# Side-chain changes in a minibinder against a DUF4832 domain-containing protein

The target is a DUF4832 domain-containing protein from Actinomycetes, and the sequence shown may be one domain of it. Its binding site combines strands with neighboring loops and a stretch near the C terminus.

Target sequence: MIHESQVPWGGTVNFTATVRNTGAEPTQLAIDYVLHHQKANGSTTAKVFKLTTRTLSPGETLDIARSHSFKAITTRRYYPGTHSVSLQVNGVPTDTAEFELMPELTDKSS

Starting binder, 86 residues: QNERLFRALLGILYYIVNVRIRRAAREGRPFSPDQSRRLGRLLEEAEKSEAAFERALRGARAVFREAGKAAEFEEDYRRMRRRYVR

Backbone model:
Amino acid sequence: MIHESQVPWGGTVNFTATVRNTGAEPTQLAIDYVLHHQKANGSTTAKVFKLTTRTLSPGETLDIARSHSFKAITTRRYYPGTHSVSLQVNGVPTDTAEFELMPELTDKSS
Amino acid sequence: QNERLFRALLGILYYIVNVRIRRAAREGRPFSPDQSRRLGRLLEEAEKSEAAFERALRGARAVFREAGKAAEFEEDYRRMRRRYVR
């Protein structure tokens, strides 16, 4: 059995992360997430979303929780298949998570 | 007409091709650049009509066969139809 996160068509992906300052100095972190989504031809593109900016003391952690909706809008189409979200800290990608956007269920005939 | 069935099958084809391209690359046995390009063109054609979808499905099967992945495609297609088309 493959252990993959699956998002229903038109659904929402929920992701969490913990960022820790392992250094000895207070550090300012600009935190974004990057969504990698499939285009019609099977290739992928990336879009960056800003989350927050925080200064963390040495040893301090920051818990991040975010959701992203795959509900279609008039100017963006989504395609079933493998997607990923990655965290960016000060522009450096980390903590990539993959999920699958599932095809639409067609059971409305009954 | 069966517009909803057409859209469901189209979504399944996108899903299978996308997942298998990524999986093959992860396993160190990617589709060739030519095969990947052909799959992309087939996906773009598939949404144009039901007839275009049937041609694209046949084309995708041929590409998976060339890549030695025919069984994977057919198993995924059967599984996904059972799951997402009632």
């Amino acid at each position: 059995m493959i252990h993959e996160s699956q998002v229903p068509w038109g659904g929402t992906v929920n992701f969490t992360a913990t960022v820790r300052n392992t250094g000895a100095e207070p550090t300012q972190l600009a935190i974004d997430y990057v969504l990698h989504h499939q285009k019609a031809n099977g290739s992928t593109t990336a879009k960056v979303f800003k989350l927050t900016t925080r200064t963390l003391s040495p040893g301090e952690t920051l818990d991040i929780a975010r959701s992203h909706s795959f509900k279609a809008i008039t100017t963006r189409r989504y395609y079933p298949g493998t997607h990923s979200v990655s965290l960016q800290v000060n522009g450096v990608p980390t903590d990539t998570a993959e999920f699958e956007l599932m095809p639409e269920l067609t059971d409305k005939s009954s | 007409q069966n517009e909803r069935l057409f859209r469901a099958l189209l979504g399944i084809l996108y899903y299978i091709v996308n997942v298998r391209i990524r999986r093959a690359a992860r396993e160190g046995r990617p589709f060739s650049p030519d095969q990947s390009r052909r799959l992309g063109r087939l996906l773009e054609e598939a949404e144009k009509s039901e007839a275009a979808f049937e041609r694209a499905l046949r084309g995708a099967r041929a590409v998976f066969r060339e890549a030695g992945k025919a069984a994977e495609f057919e198993e995924d297609y059967r599984r996904m139809r059972r799951r997402y088309v009632r």

The binder's first helix lies across the site, touching target Q38, Y79 to T82, E98, E100, M102, P103 and T106, with further contacts from its second and fourth helices. All structures and outcomes here are computed, not measured in an assay. Every change is made in the binder, and each design is built from and compared with the incumbent, the best design so far.

## S36N

S36N likely leaves the binder on par with the incumbent. Neither serine nor asparagine at this position in helix 2 makes a steady contact with the target. The change is not kept.

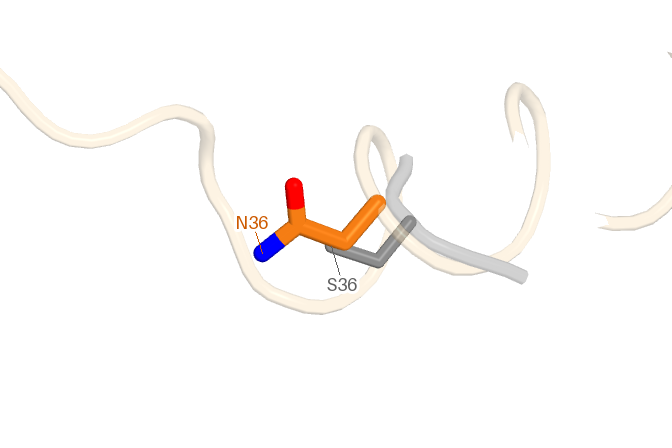
S36N, with the old side chain in gray and the new one in orange; target residues, blue in these close-ups, are too distant to be drawn here. Each close-up shows one of several predicted models, with close polar atoms joined by dashes; the text counts only contacts that most of the models share.

## A8N

With A8N introduced, predicted affinity falls. Binder A8, in helix 1, packs against target T106, whereas the variant has no reliably modelled binding arrangement. Asparagine is larger, more polar and less favorable in a helix, any of which could disturb this contact.

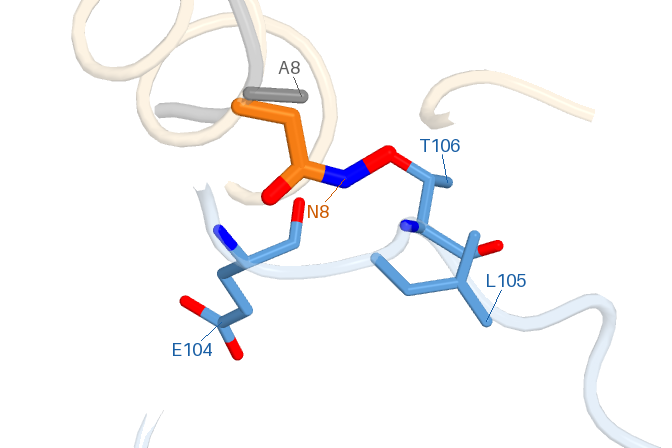
A8N beside target E104, L105 and T106.

## G11R and E44T

The pair G11R and E44T is predicted to underperform the incumbent. Binder G11, in helix 1, grazes target P80 and P103, while binder E44, in helix 2, rests against target N41. The variant cannot be placed with confidence. Arginine may crowd the prolines, and threonine may weaken its helix or the N41 contact, but the two effects cannot be separated.

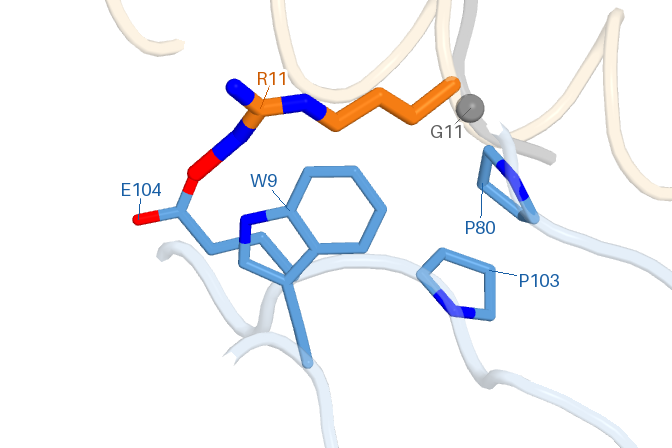
G11R with target W9, P80, P103 and E104.

## R7E

With R7E in place, the binder appears in the model to bind less well than the incumbent. Binder R7, in helix 1, has no steady target contact, yet the charge reversal leaves the complex uncertain. An acid might seem well suited to the nearby target R77, so the contacts do not explain this result.

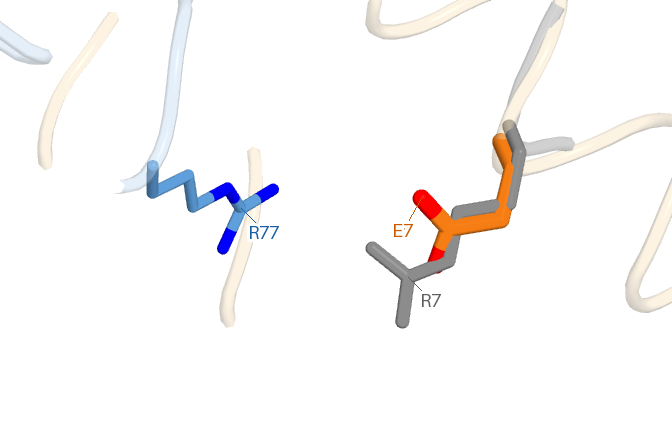
R7E near target R77.

## R86Q

As a result of R86Q, predicted affinity is neither gained nor lost. The binder's terminal arginine brushes target L105, T106 and D107, and glutamine similarly brushes T106, D107 and K108. Binder E44 also gains a hydrogen bond to target N41. The terminal charge seems to matter little here, and the incumbent stays.

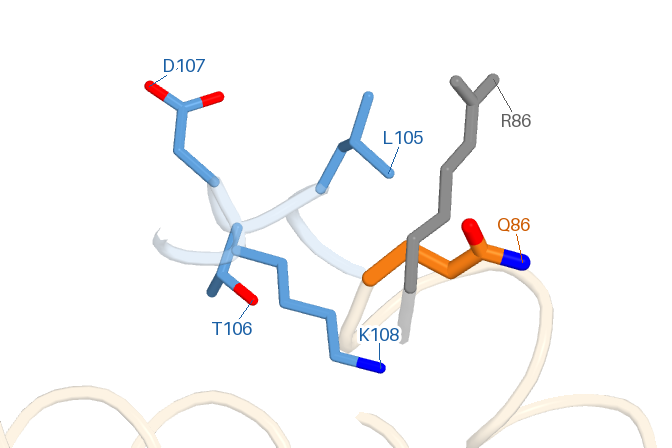
R86Q alongside target L105, T106, D107 and K108.

## Y15N

Y15N likely makes a poorer binder than the incumbent. Binder Y15, in helix 1, packs against target P80, G81, E100, M102 and P103 and forms a hydrogen bond with E100. With asparagine, no dependable complex emerges. The short amide probably cannot cover the surface that the aromatic ring spans.

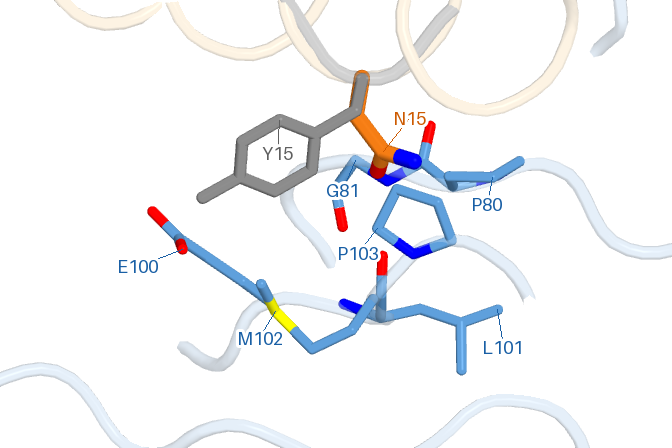
Y15N, laid onto the earlier design's pose, among target P80, G81 and E100 to P103.

## N18S

With N18S introduced, predicted affinity rises sharply. Binder N18, in helix 1, packs against and hydrogen-bonds to target Q38. Serine retains a hydrogen bond to Q38, adds one to the backbone of target T82 and packs against target G81. The smaller side chain plausibly lets the helix settle closer, with its hydroxyl in reach of the target backbone. This design becomes the incumbent.

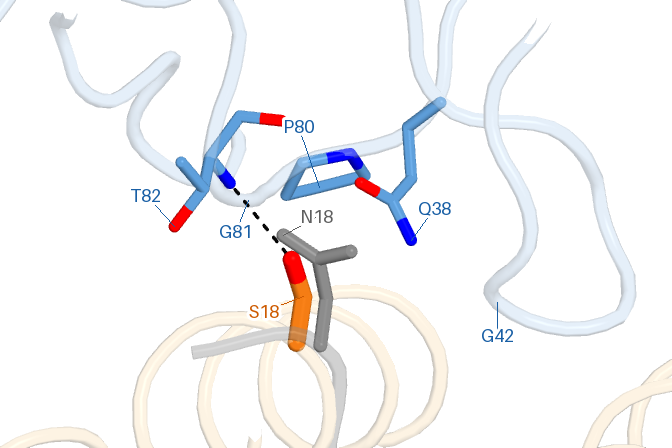
N18S with target Q38, G42, P80, G81 and T82.

## S36N and R83L

Together, S36N and R83L are predicted to outperform the incumbent by a wide margin. Binder position 36, previously without a steady contact, now packs against target N41 and G42. In helix 4, R83 lightly touches target L105 and K108, while leucine keeps only the touch on L105. Elsewhere, binder S18 gains a hydrogen bond to the backbone of target Q38, and binder I21 and R22 pack against that residue.

Asparagine may help secure the target loop, and leucine removes a positive charge near target K108. However, S36N alone was neutral in the starting design and R83L is not tested alone, so neither can take the credit. Both are carried forward with N18S.

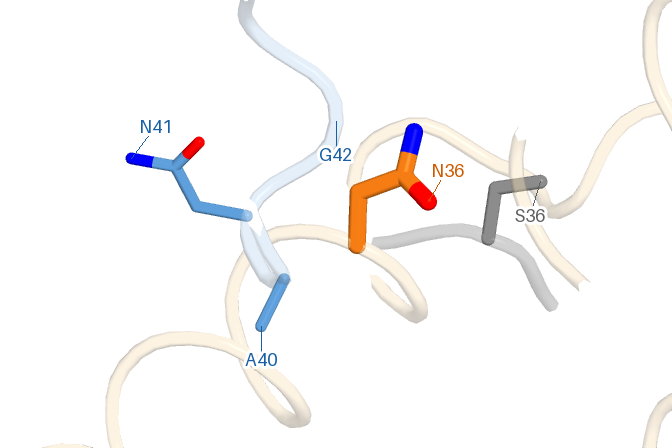
S36N next to target A40, N41 and G42.

## G11L and S18H

With G11L and S18H in place, the binder appears to fall far short of the incumbent in predicted affinity. Binder G11 sits just against target P80 and P103, and binder S18 bonds to the backbone of target Q38 and T82 while packing on G81. The variant yields no trustworthy complex. Both changes add bulk where helix 1 approaches the target, so either could obstruct binding.

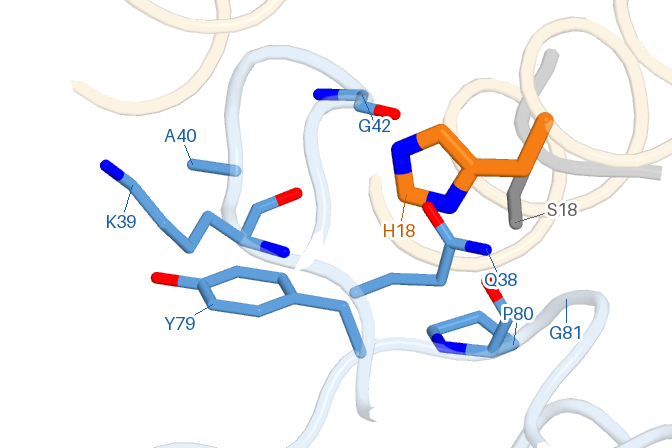
S18H with target Q38, K39, A40, G42, Y79, P80 and G81.

## I16V and S18N

As a result of I16V and S18N, much predicted affinity is lost. Binder position 16, in helix 1, has no steady target contact with either side chain. Asparagine at 18 gives up serine's backbone bonds to target Q38 and T82, instead packing on Q38 and bonding to the backbone of P80. Binder V17 and I21 lose their packing on target A40, and I21 also leaves Q38. New contacts from binder R4 to target S110 and binder E44 to target N41 do not compensate. The pattern points toward position 18, although this pair does not isolate it.

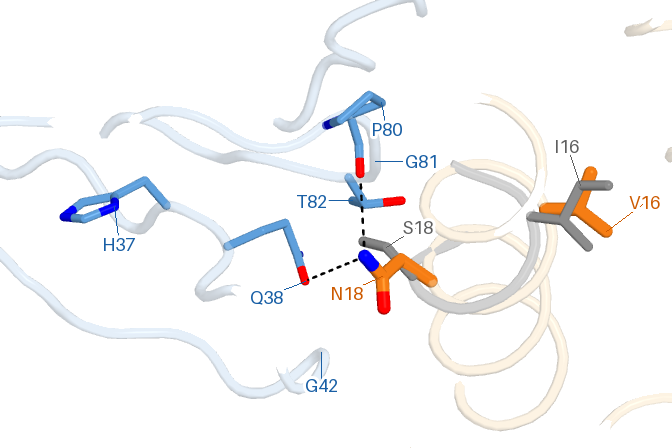
S18N and I16V, with target H37, Q38, G42, P80, G81 and T82.

## Y15N in the current incumbent

Y15N likely makes a much poorer binder than the present incumbent. Binder Y15 here packs against target P80, E100, M102 and P103 and keeps its hydrogen bond to E100. Its replacement again leaves the binder without a convincing placement, suggesting that the gains elsewhere cannot stand in for the tyrosine.

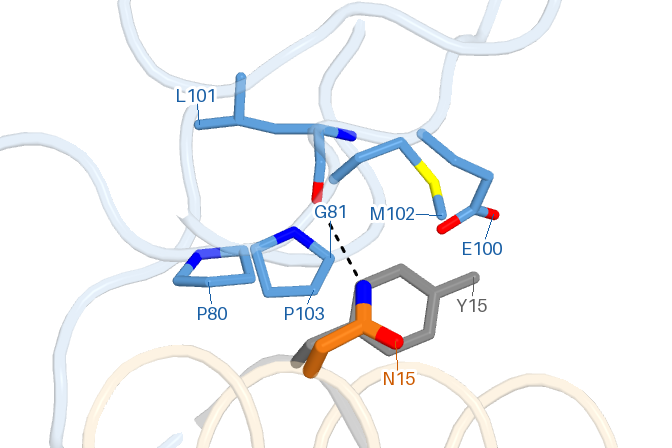
Y15N with target P80, G81 and E100 to P103.

## I12V

With I12V introduced, predicted affinity falls. Binder I12, in helix 1, packs against target P103, which valine, one carbon smaller, only just reaches. Binder Y15 also loses its packing on target P80 and binder V17 on target A40, while S18 bonds to the side chain of target Q38 instead of its backbone. Binder Y14 and E44 gain contacts with target A40 and N41, respectively. Isoleucine's extra reach probably helps keep the helix seated.

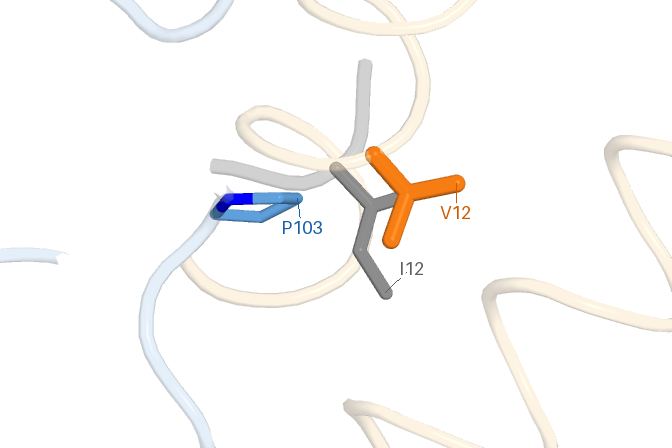
I12V facing target P103.

## S18Q and L39V

The pair S18Q and L39V is predicted to underperform the incumbent severely. Glutamine at binder position 18 packs against target Q38, G81 and T82 and hydrogen-bonds to Q38 and T82. Despite these contacts, binder V17 loses target A40, and binder V19 loses target G81 and E100, as though the longer side chain displaces the helix. In helix 2, valine also forfeits the packing of binder L39 on target A40. Either change may contribute.

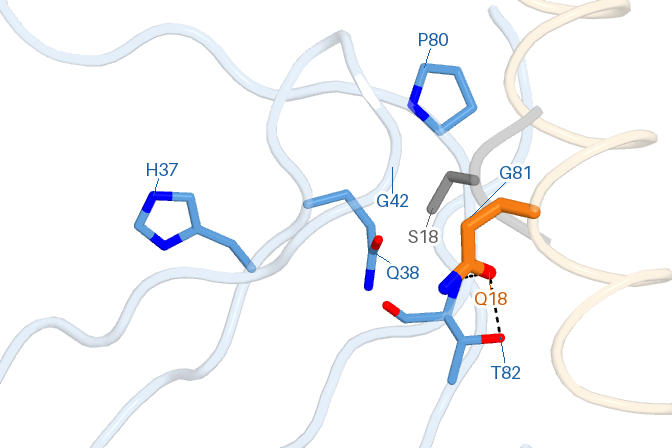
S18Q among target H37, Q38, G42, P80, G81 and T82.

## Y15K and R86W

With Y15K and R86W in place, the modelled binder appears far weaker than the incumbent, and its position on the target is unresolved. Lysine could in principle pair with target E100, but it lacks the flat ring that binder Y15 lays against target P80, M102 and P103. Binder R86 forms backbone-to-backbone hydrogen bonds with target T106 and K108, which need no particular side chain. Tyrosine loss is the likelier cause given Y15N, though tryptophan may also interfere.

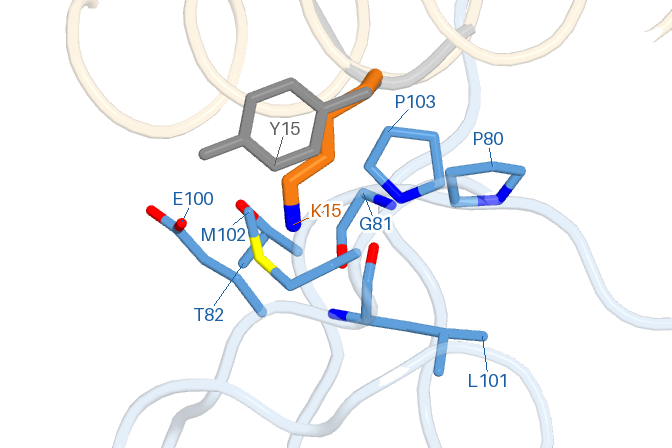
Y15K, laid onto the earlier design's pose, with target P80 to T82 and E100 to P103.

## S18N

As a result of S18N alone, a large amount of predicted affinity is lost. Asparagine again trades serine's backbone bonds to target Q38 and T82 for packing on Q38 and a bond to the P80 backbone. Binder V17 loses target A40, and binder V19 loses target G81 and E100, while binder L43 and E44 gain contacts with target N41. This change therefore suffices for a large drop without I16V, supporting the inference that the position needs a small side chain.

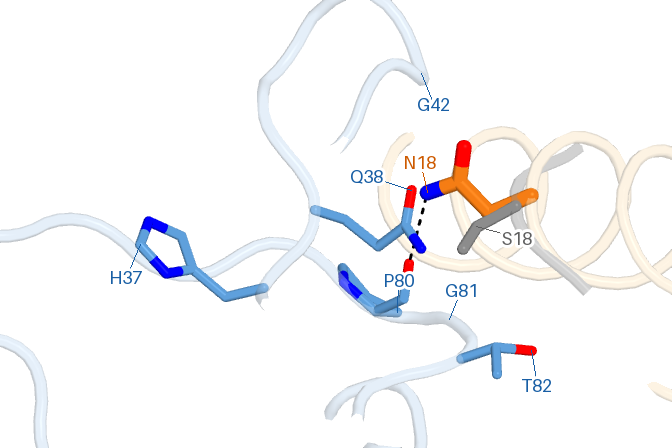
S18N with target H37, Q38, G42, P80, G81 and T82.

## I12F and Y15F

I12F with Y15F likely makes a much poorer binder than the incumbent, and no confident complex is obtained. Phenylalanine at binder position 15 keeps the ring but lacks the hydroxyl for bonding to target E100. At position 12 it may be too bulky for the space isoleucine fills against target P103. Their separate effects are unknown.

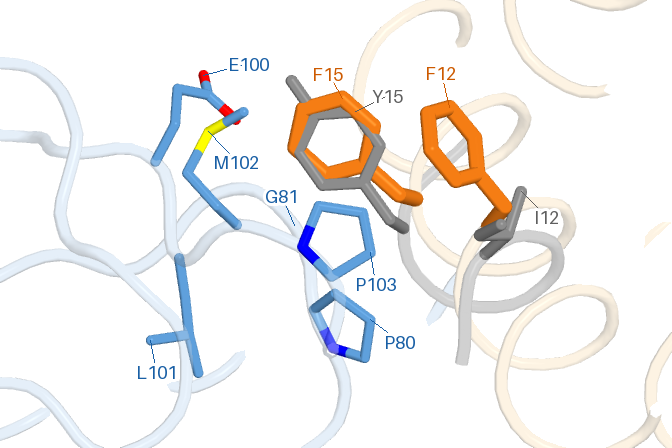
Y15F and I12F, with target P80, G81 and E100 to P103.

## The final design

The best design carries N18S, S36N and R83L. It has a confidently modelled interface and is predicted to bind far better than the starting binder.

Final sequence: QNERLFRALLGILYYIVSVRIRRAAREGRPFSPDQNRRLGRLLEEAEKSEAAFERALRGARAVFREAGKAAEFEEDYRRMRRLYVR

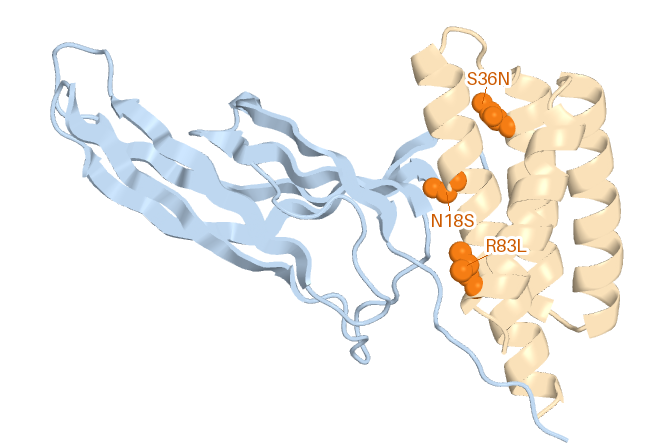
The final complex, with the target in pale blue, the binder in pale orange and the side chains that differ from the start as orange spheres.

## What the target wants from a binder

The predictions favor a closely fitted first helix. Binder position 18 does best with a small hydroxyl side chain that can reach the backbone of target Q38 and T82. Position 15 favors tyrosine, covering target P80, M102 and P103 and bonding to E100. Position 12 favors isoleucine against target P103, and position 8 favors alanine over asparagine against target T106.

N36 and L83 are favored as a pair. Other modelled contacts are not tested individually: binder V17, I21, L39 and L43 pack around target A40, and binder M80 and Y84 pack on target P103. Salt bridges join binder R22 and R26 to target E98, and binder E47 to target R77.

The predictions argue against replacing Y15, enlarging S18, shortening I12 or reversing the charge of R7. Bulk at position 11 is also suspect, although it appears only alongside other changes.